Side-chain variants of a minibinder against a bacterial nucleotidyltransferase

The binder covered a surface of a bacterial nucleotidyltransferase made up of an exposed β-strand, an adjoining hydrophobic patch and charged residues on a helix near the N-terminus. All structures and effects on binding described here were computed, and none was measured.

Target sequence: MAKIEKDYEELLRLFNKHRVRYCIVGAFAVAFYAVPRYTKDIDIFVEPSEKNAHNILEALNEFGFETLKLSIEDFNRKGKIIQLGYEPVRIDIITSIEGCAFDKVWKNRKTGMYGEERVCFIGLDELIRNKQALKRKQDKADIDILLIAKRPRKK

Starting sequence of the 90-residue binder: MSRESEEEVRRILEKLVEIAREPGGVLSVESIPDELLPVLSERLLERLKKDGFIGVAPVRRRGRLKLYQLYRDPTDPENTIIVYPIEVEE

Predicted complex (target, then binder):
């Protein structure tokens, strides 16, 4: 069942408002390219830079998270993960993914919609490369679905 | 030992939630409210820090108060912060 989470839409709107460089990855990106499937978690890959970290913090503070006391150092280098647990859903903000650097993901990003918000997704080739590097059982299934979606055919 | 220790941890976390509900009521392991000093042993505090506990923070969104626990993932404490909502009964 495809449901628009208001918290996700608001956070993405604030990322856009504050000029955060990001791409949606993970299961939401798989659903964007392939047959939509149930997924509750959103994974947001952000540029690991000082300027982008500042912009992320401004967006998070406006979102209402200023009391969490997150800092520039939580976002300005690769390998950082902020897991915002939300029952029954979760938002992950991450500064690295396997198989792809942010610059390439950003260059090849695709625009899509989440609710009424225009948002950025990782490109299909980069998503496949990411899943291939992860080597988990679910990622192999995702690769199969994505390779089917990549094949040229009519809709 | 472990059962009583876990009950003590639970009771302390419930007190932290009550304190965090108050305006400006942020708790961090680096700033312990006076109300907790009589019940928070040095050993319990060290256990919370070892488990990665950072604090409890109130978040107000859309007119509602939610409380969040913050932890550093003990398997990746320099890189991973987990922000977990606490059930709040209103």
């Amino acid at each position: 069942m495809a449901k628009i989470e208001k918290d996700y839409e608001e956070l993405l709107r604030l990322f856009n408002k504050h000029r955060v460089r990001y791409c949606i990855v993970g299961a939401f990106a798989v659903a964007f390219y392939a047959v939509p499937r149930y997924t509750k978690d959103i994974d947001i890959f952000v540029e690991p830079s000082e300027k982008n970290a500042h912009n992320i913090l401004e967006a998070l503070n406006e979102f209402g998270f200023e009391t969490l006391k997150l800092s520039i150092e939580d976002f300005n280098r690769k390998g950082k993960i902020i897991q915002l647990g939300y029952e029954p859903v979760r938002i992950d903000i991450i500064t690295s993914i396997e198989g792809c650097a942010f610059d390439k993901v950003w260059k090849n990003r695709k625009t899509g919609m989440y609710g009424e918000e225009r948002v950025c997704f990782i490109g299909l080739d980069e998503l496949i490369r990411n899943k291939q590097a992860l080597k988990r059982k679910q990622d192999k299934a995702d690769i199969d679905i994505l390779l089917i979606a990549k094949r040229p055919r009519k809709k | 030992m472990s059962r009583e220790s876990e009950e003590e941890v639970r009771r302390i976390l419930e007190k932290l939630v009550e304190i965090a509900r108050e305006p400006g009521g942020v708790l961090s392991v680096e700033s312990i409210p006076d109300e907790l000093l009589p019940v928070l042993s040095e050993r319990l505090l060290e256990r919370l820090k070892k488990d990665g506990f950072i604090g409890v923070a109130p978040v107000r969104r859309r007119g509602r108060l939610k409380l969040y626990q913050l932890y550093r993932d003990p398997t990746d404490p320099e890189n991973t912060i987990i922000v977990y909502p606490i059930e709040v009964e209103e």

Initially, the binder's fourth strand paired with target I81, Q83 and G85 through backbone hydrogen bonds, beginning at binder N79 in the preceding loop. Its second and third strands covered target F65 and L68, while binder R61 and R62 formed salt bridges with target D7 and E10. Each variant was made from, and compared with, the best design so far, termed the incumbent.

For binding to the target, L70A was predicted to be inconsequential. The smaller alanine on the binder's third strand still touched target L68. Nearby, binder A57 and P58 lost contact with target T67, while A57 gained target F65. The starting design remained the incumbent.

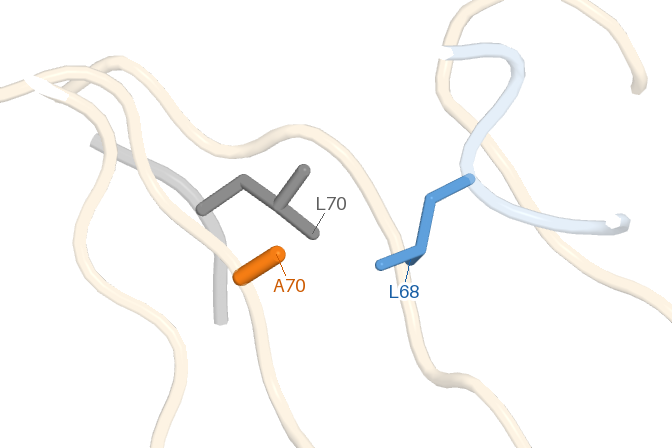
Binder L70A beside target L68, with the old side chain in gray, the new one in orange and the target in blue. In every panel, a dashed line is a polar contact in that particular model; a bond that most other predictions lack is treated as absent in the text.

With L67F, predicted binding improved, and the variant became the incumbent. Neither side chain at this third-strand position made steady contact with the target, so the contacts did not explain the gain.

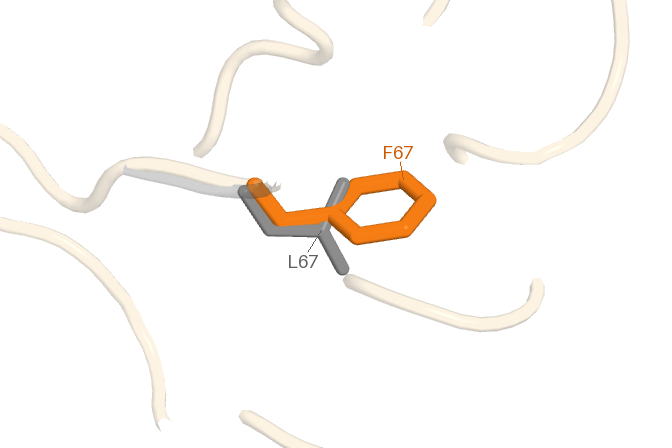
Binder L67F, with no target residue close enough to be drawn.

The sequence containing A57F/T80Y/V83Y was predicted to bind more loosely and was dropped. Binder F57 exchanged target T67 for K69, and binder Y80 added a hydrogen bond to target Q83. Binder Y83 kept the strand pairing and reached target L70 and I82, but binder L70 lost target L68. Together the three aromatic rings may have crowded the interface despite adding contacts.

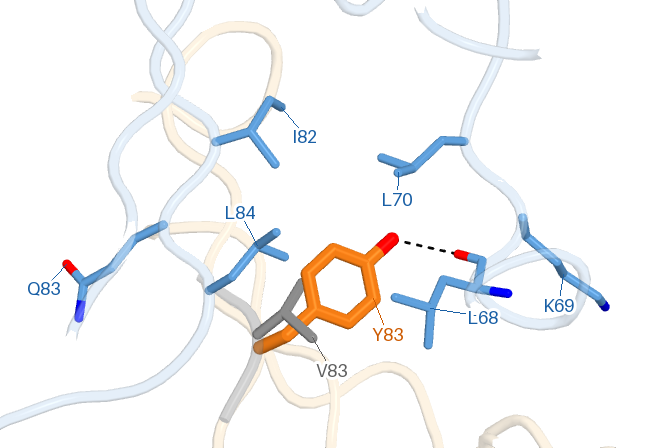
Binder V83Y among target L68, K69, L70, I82, Q83 and L84.

Repeated on the incumbent carrying F67, L70A was detrimental to modelled binding and was not kept. Alanine again touched target L68, and binder A57 and P58 again lost target T67. This time binder T80 also lost its packing against target I81, although the contacts gave no firm reason for the different outcome.

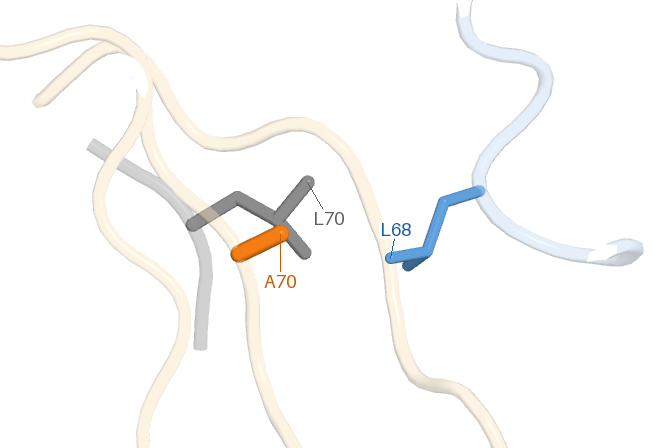
Binder L70A next to target L68.

In the case of L70A/Y71R, computed binding improved greatly, and both swaps were carried forward. Binder A70 stayed against target L68, binder V56 gained backbone hydrogen bonding with target T67, and binder P23 reached target Y86. Comparison with L70A alone pointed to Y71R as the source of the gain. Neither tyrosine nor arginine at that third-strand position steadily touched the target, so the effect was presumably indirect.

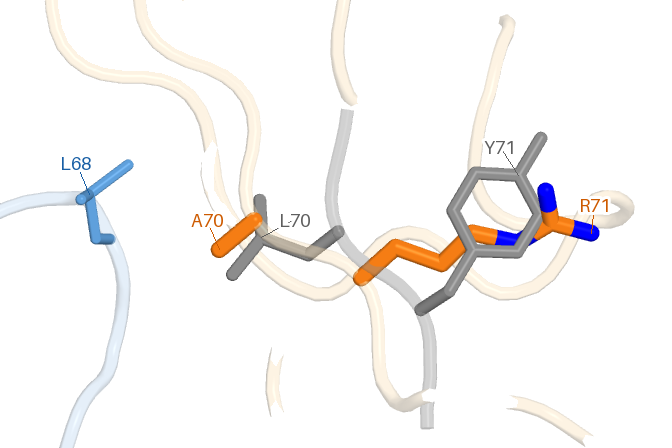
Binder L70A/Y71R, shown with target L68.

The sequence containing S41A/F53L/V83I was predicted to bind more tightly and became the incumbent. Binder positions 41, in the second helix, and 53, in a loop, had no lasting target contacts. On the fourth strand, I83 kept valine's backbone bonds and its packing against target L68 and L84, and added target F65 and I82. The extra methyl group plausibly filled the hydrophobic patch better, though this swap was not tested alone.

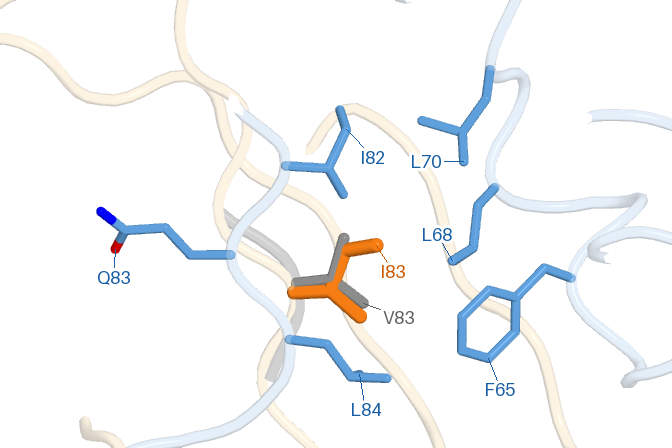
Binder V83I among target F65, L68, L70, I82, Q83 and L84.

For binding to the target, P58T/R61H/I83Q was predicted to be very harmful and was rejected. Binder position 58 remained marginal, while H61 held target F63 but lost the salt bridge to target D7. Glutamine at binder position 83 only grazed target G85, giving up isoleucine's packing and backbone bonds. A polar amide probably suited this nonpolar site poorly.

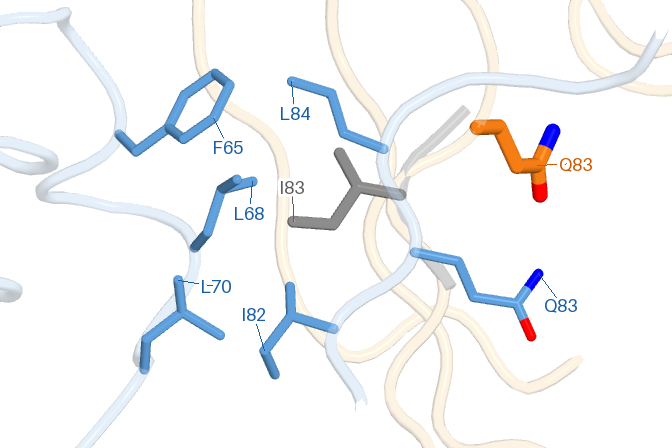
Binder I83Q, shown with target F65, L68, L70, I82, Q83 and L84.

With N79Y, predicted binding was unaffected, and the incumbent stood. This binder loop residue kept its backbone bond to target I81, an interaction that needs no particular side chain. Tyrosine added packing against target G79 and K80 without evident benefit.

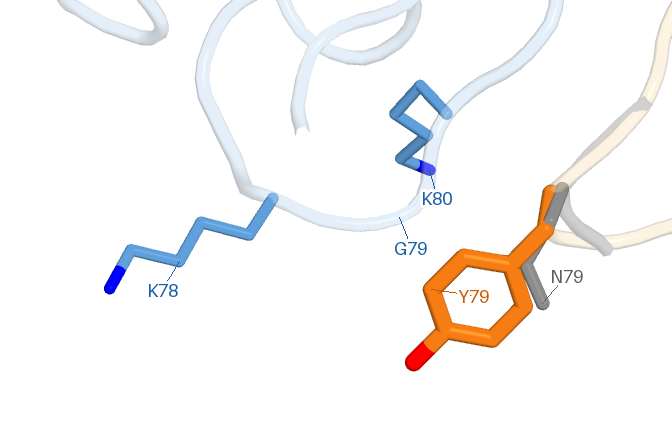
Binder N79Y beside target K78, G79 and K80.

The sequence containing A57M/R62E/I81L was computed to bind far more loosely and was discarded. Binder M57 spread onto target E66 and T67, while binder V59 lost target F65. Binder E62 scarcely reached target K6 and brought negative charge toward a helix bearing target D7 and E10. Binder L81 preserved the strand pairing but lost target D74. Disturbed packing and charge repulsion could each have contributed.

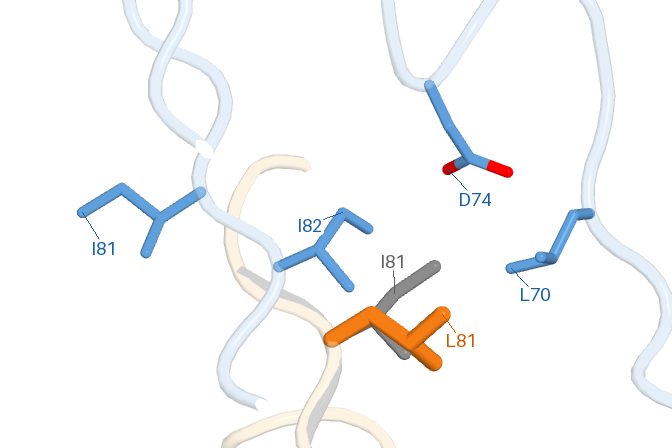
Binder I81L near target L70, D74, I81 and I82.

For predicted binding, R61F/Y84I/P85I was severely detrimental, and the incumbent was retained. Previously, binder R61 had engaged target D7, E10 and F63, and binder Y84 and P85 had rested against target Y86. The variant could not be placed reliably on the target, so its contacts were unknown and no single swap could be blamed.

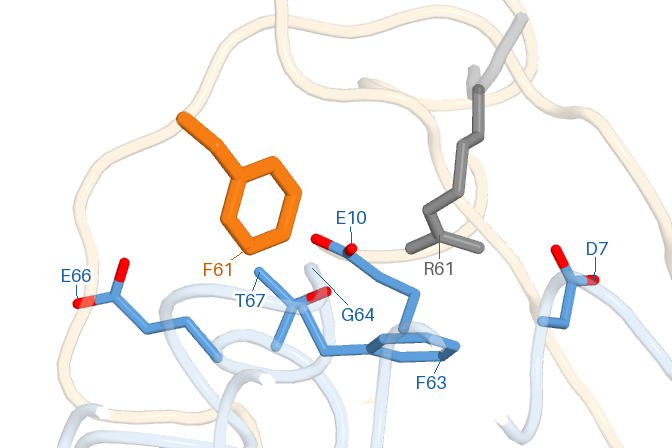
Binder R61F, laid onto the earlier design's pose, with target D7, E10, F63, G64, E66 and T67.

With E30K/G55N/I82K, modelled binding suffered, and the swaps were dropped. Binder loop position 30 had no steady target contact, and K82 lay against target Q83 as isoleucine had. On the second strand, where glycine had only brushed the target, N55 packed against target L68 and K69 and hydrogen-bonded to the L68 backbone. Binder A57 and V59 both lost target F65, suggesting that the added side chain displaced the strand.

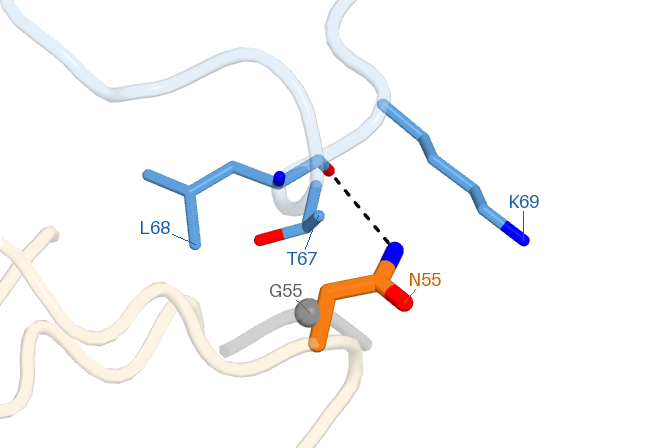
Binder G55N beside target T67, L68 and K69.

The sequence containing L45A/T75E/I82K was predicted to bind about as tightly as the incumbent and did not replace it. Binder A45 lost a faint contact between the second helix and target K69, and loop position 75 stayed free of the target. Binder K82 again packed against target Q83, making it a less likely cause of the preceding loss.

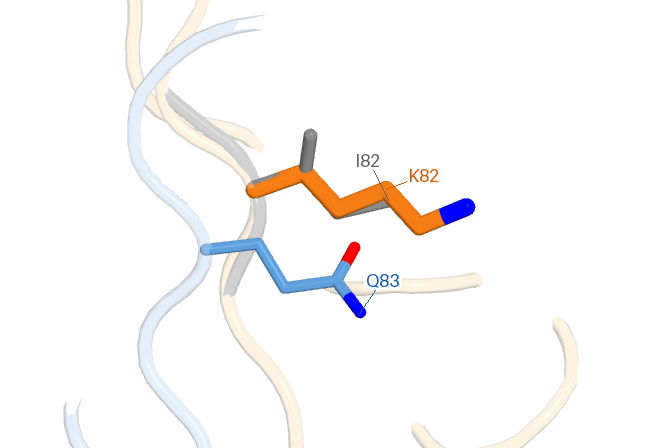
Binder I82K next to target Q83.

For binding to the target, T80I was computed to be inconsequential and was not adopted. Threonine and isoleucine, both β-branched and well suited to a strand, each packed against target I81. New contacts between binder N79 and target K80 brought no clear advantage.

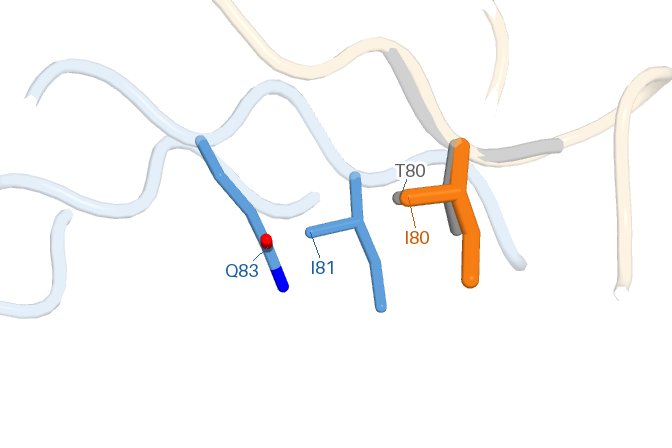
Binder T80I beside target I81 and Q83.

As for K66N/E78N, predicted binding was essentially unchanged, as was the incumbent. On the binder's third strand, N66 gave up lysine's salt bridge to target D7, which therefore appeared dispensable. In the loop, binder N78 kept the backbone hydrogen bond to target K80.

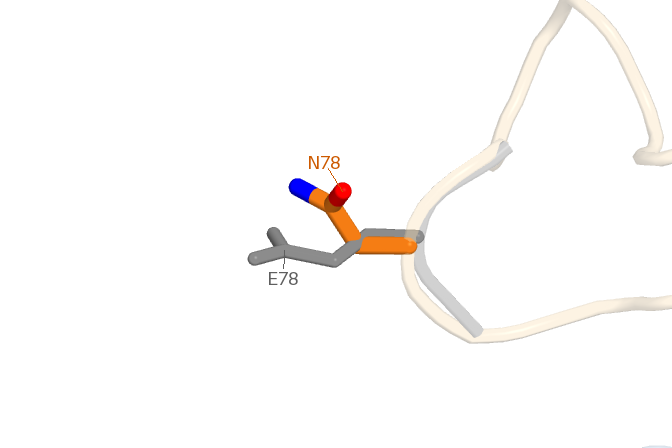
Binder E78N, with no target residue near enough to be drawn.

The sequence containing P58S/R61M/R64N was expected to bind with much the same tightness and was not carried forward. Binder positions 58 and 64 had little or no target contact before or after. Binder M61 lost the salt bridge to target D7 and the hydrogen bond to target F63, yet still packed against target E10 and F63. A long, flexible side chain may thus have mattered more here than charge.

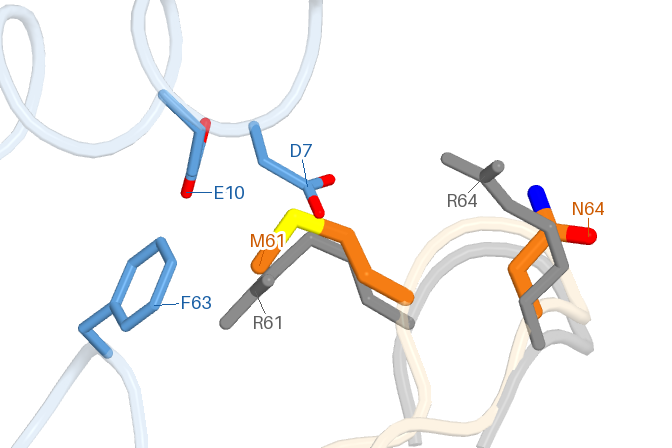
Binder R61M/R64N, shown with target D7, E10 and F63.

For modelled binding, E78Q/I83S was highly detrimental and was rejected. Binder Q78 touched target K80 without the former hydrogen bond. Binder S83 touched only target Y86, having lost the hydrophobic patch and the backbone bonds to target Q83 and G85. As with glutamine, a polar residue here coincided with disrupted strand pairing, suggesting that side-chain burial held the strands together.

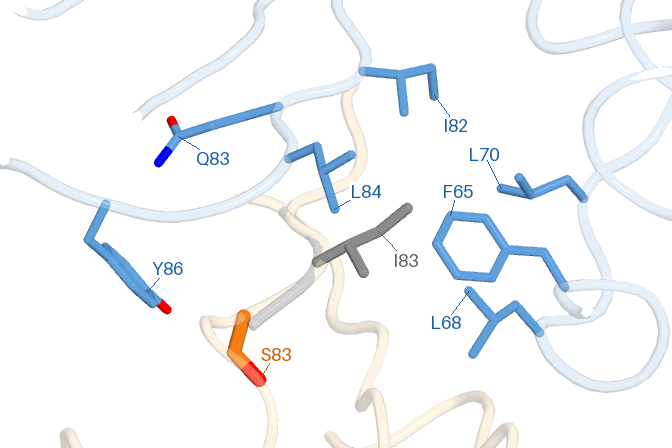
Binder I83S among target F65, L68, L70, I82, Q83, L84 and Y86.

With A57T/P85L, predicted binding suffered, and the incumbent stayed. Binder T57 added hydrogen bonds to target G64 and T67, but binder V59 lost target F65. Binder L85 gave up proline's packing against target Y86. The new polar bonds apparently did not offset the lost aromatic contacts.

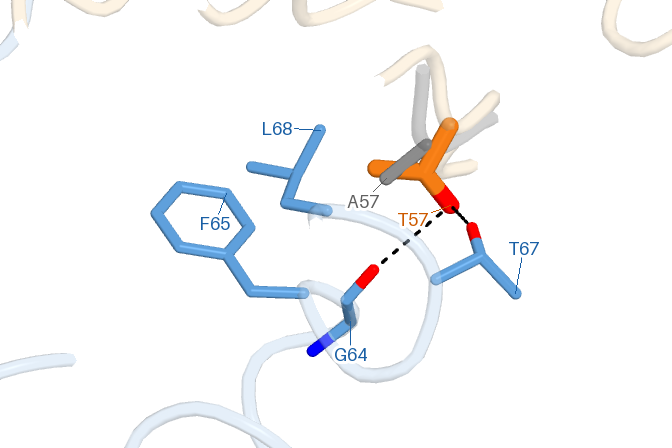
Binder A57T beside target G64, F65, T67 and L68.

The best design overall carried S41A/F53L/L67F/L70A/Y71R/V83I. It was predicted to bind far better than the start, and its interface was modelled with confidence.

Final sequence: MSRESEEEVRRILEKLVEIAREPGGVLSVESIPDELLPVLAERLLERLKKDGLIGVAPVRRRGRLKFYQARRDPTDPENTIIIYPIEVEE

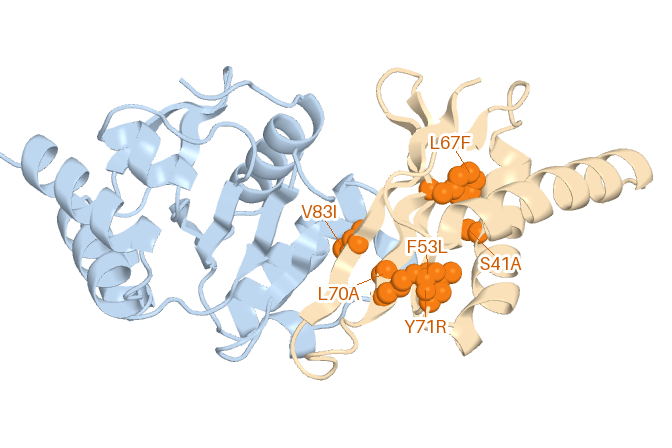
The whole final complex, with the target in pale blue, the binder in pale orange and side chains that differ from the start as orange spheres.

Overall, the predictions favored a binder that paired with the target's exposed strand through the backbone of binder positions 79, 81 and 83. Position 83 was best served by a branched aliphatic residue, with isoleucine reaching target F65, L68, I82 and L84. Around it, the preferred binder kept I81, compact G55, A57 and V59 along the second strand, Y84 and P85 against target Y86, and a long side chain at 61 against target F63. Binder F67 and R71, the latter alongside A70, were favored without steady target contact, while binder positions 66, 78, 79, 80 and 82 tolerated some change. On the evidence of combined swaps, the features to avoid in the binder were polar or bulky aromatic residues at 83, larger residues at 55 and 57, rings at 61, an acid at 62 and loss of proline at 85.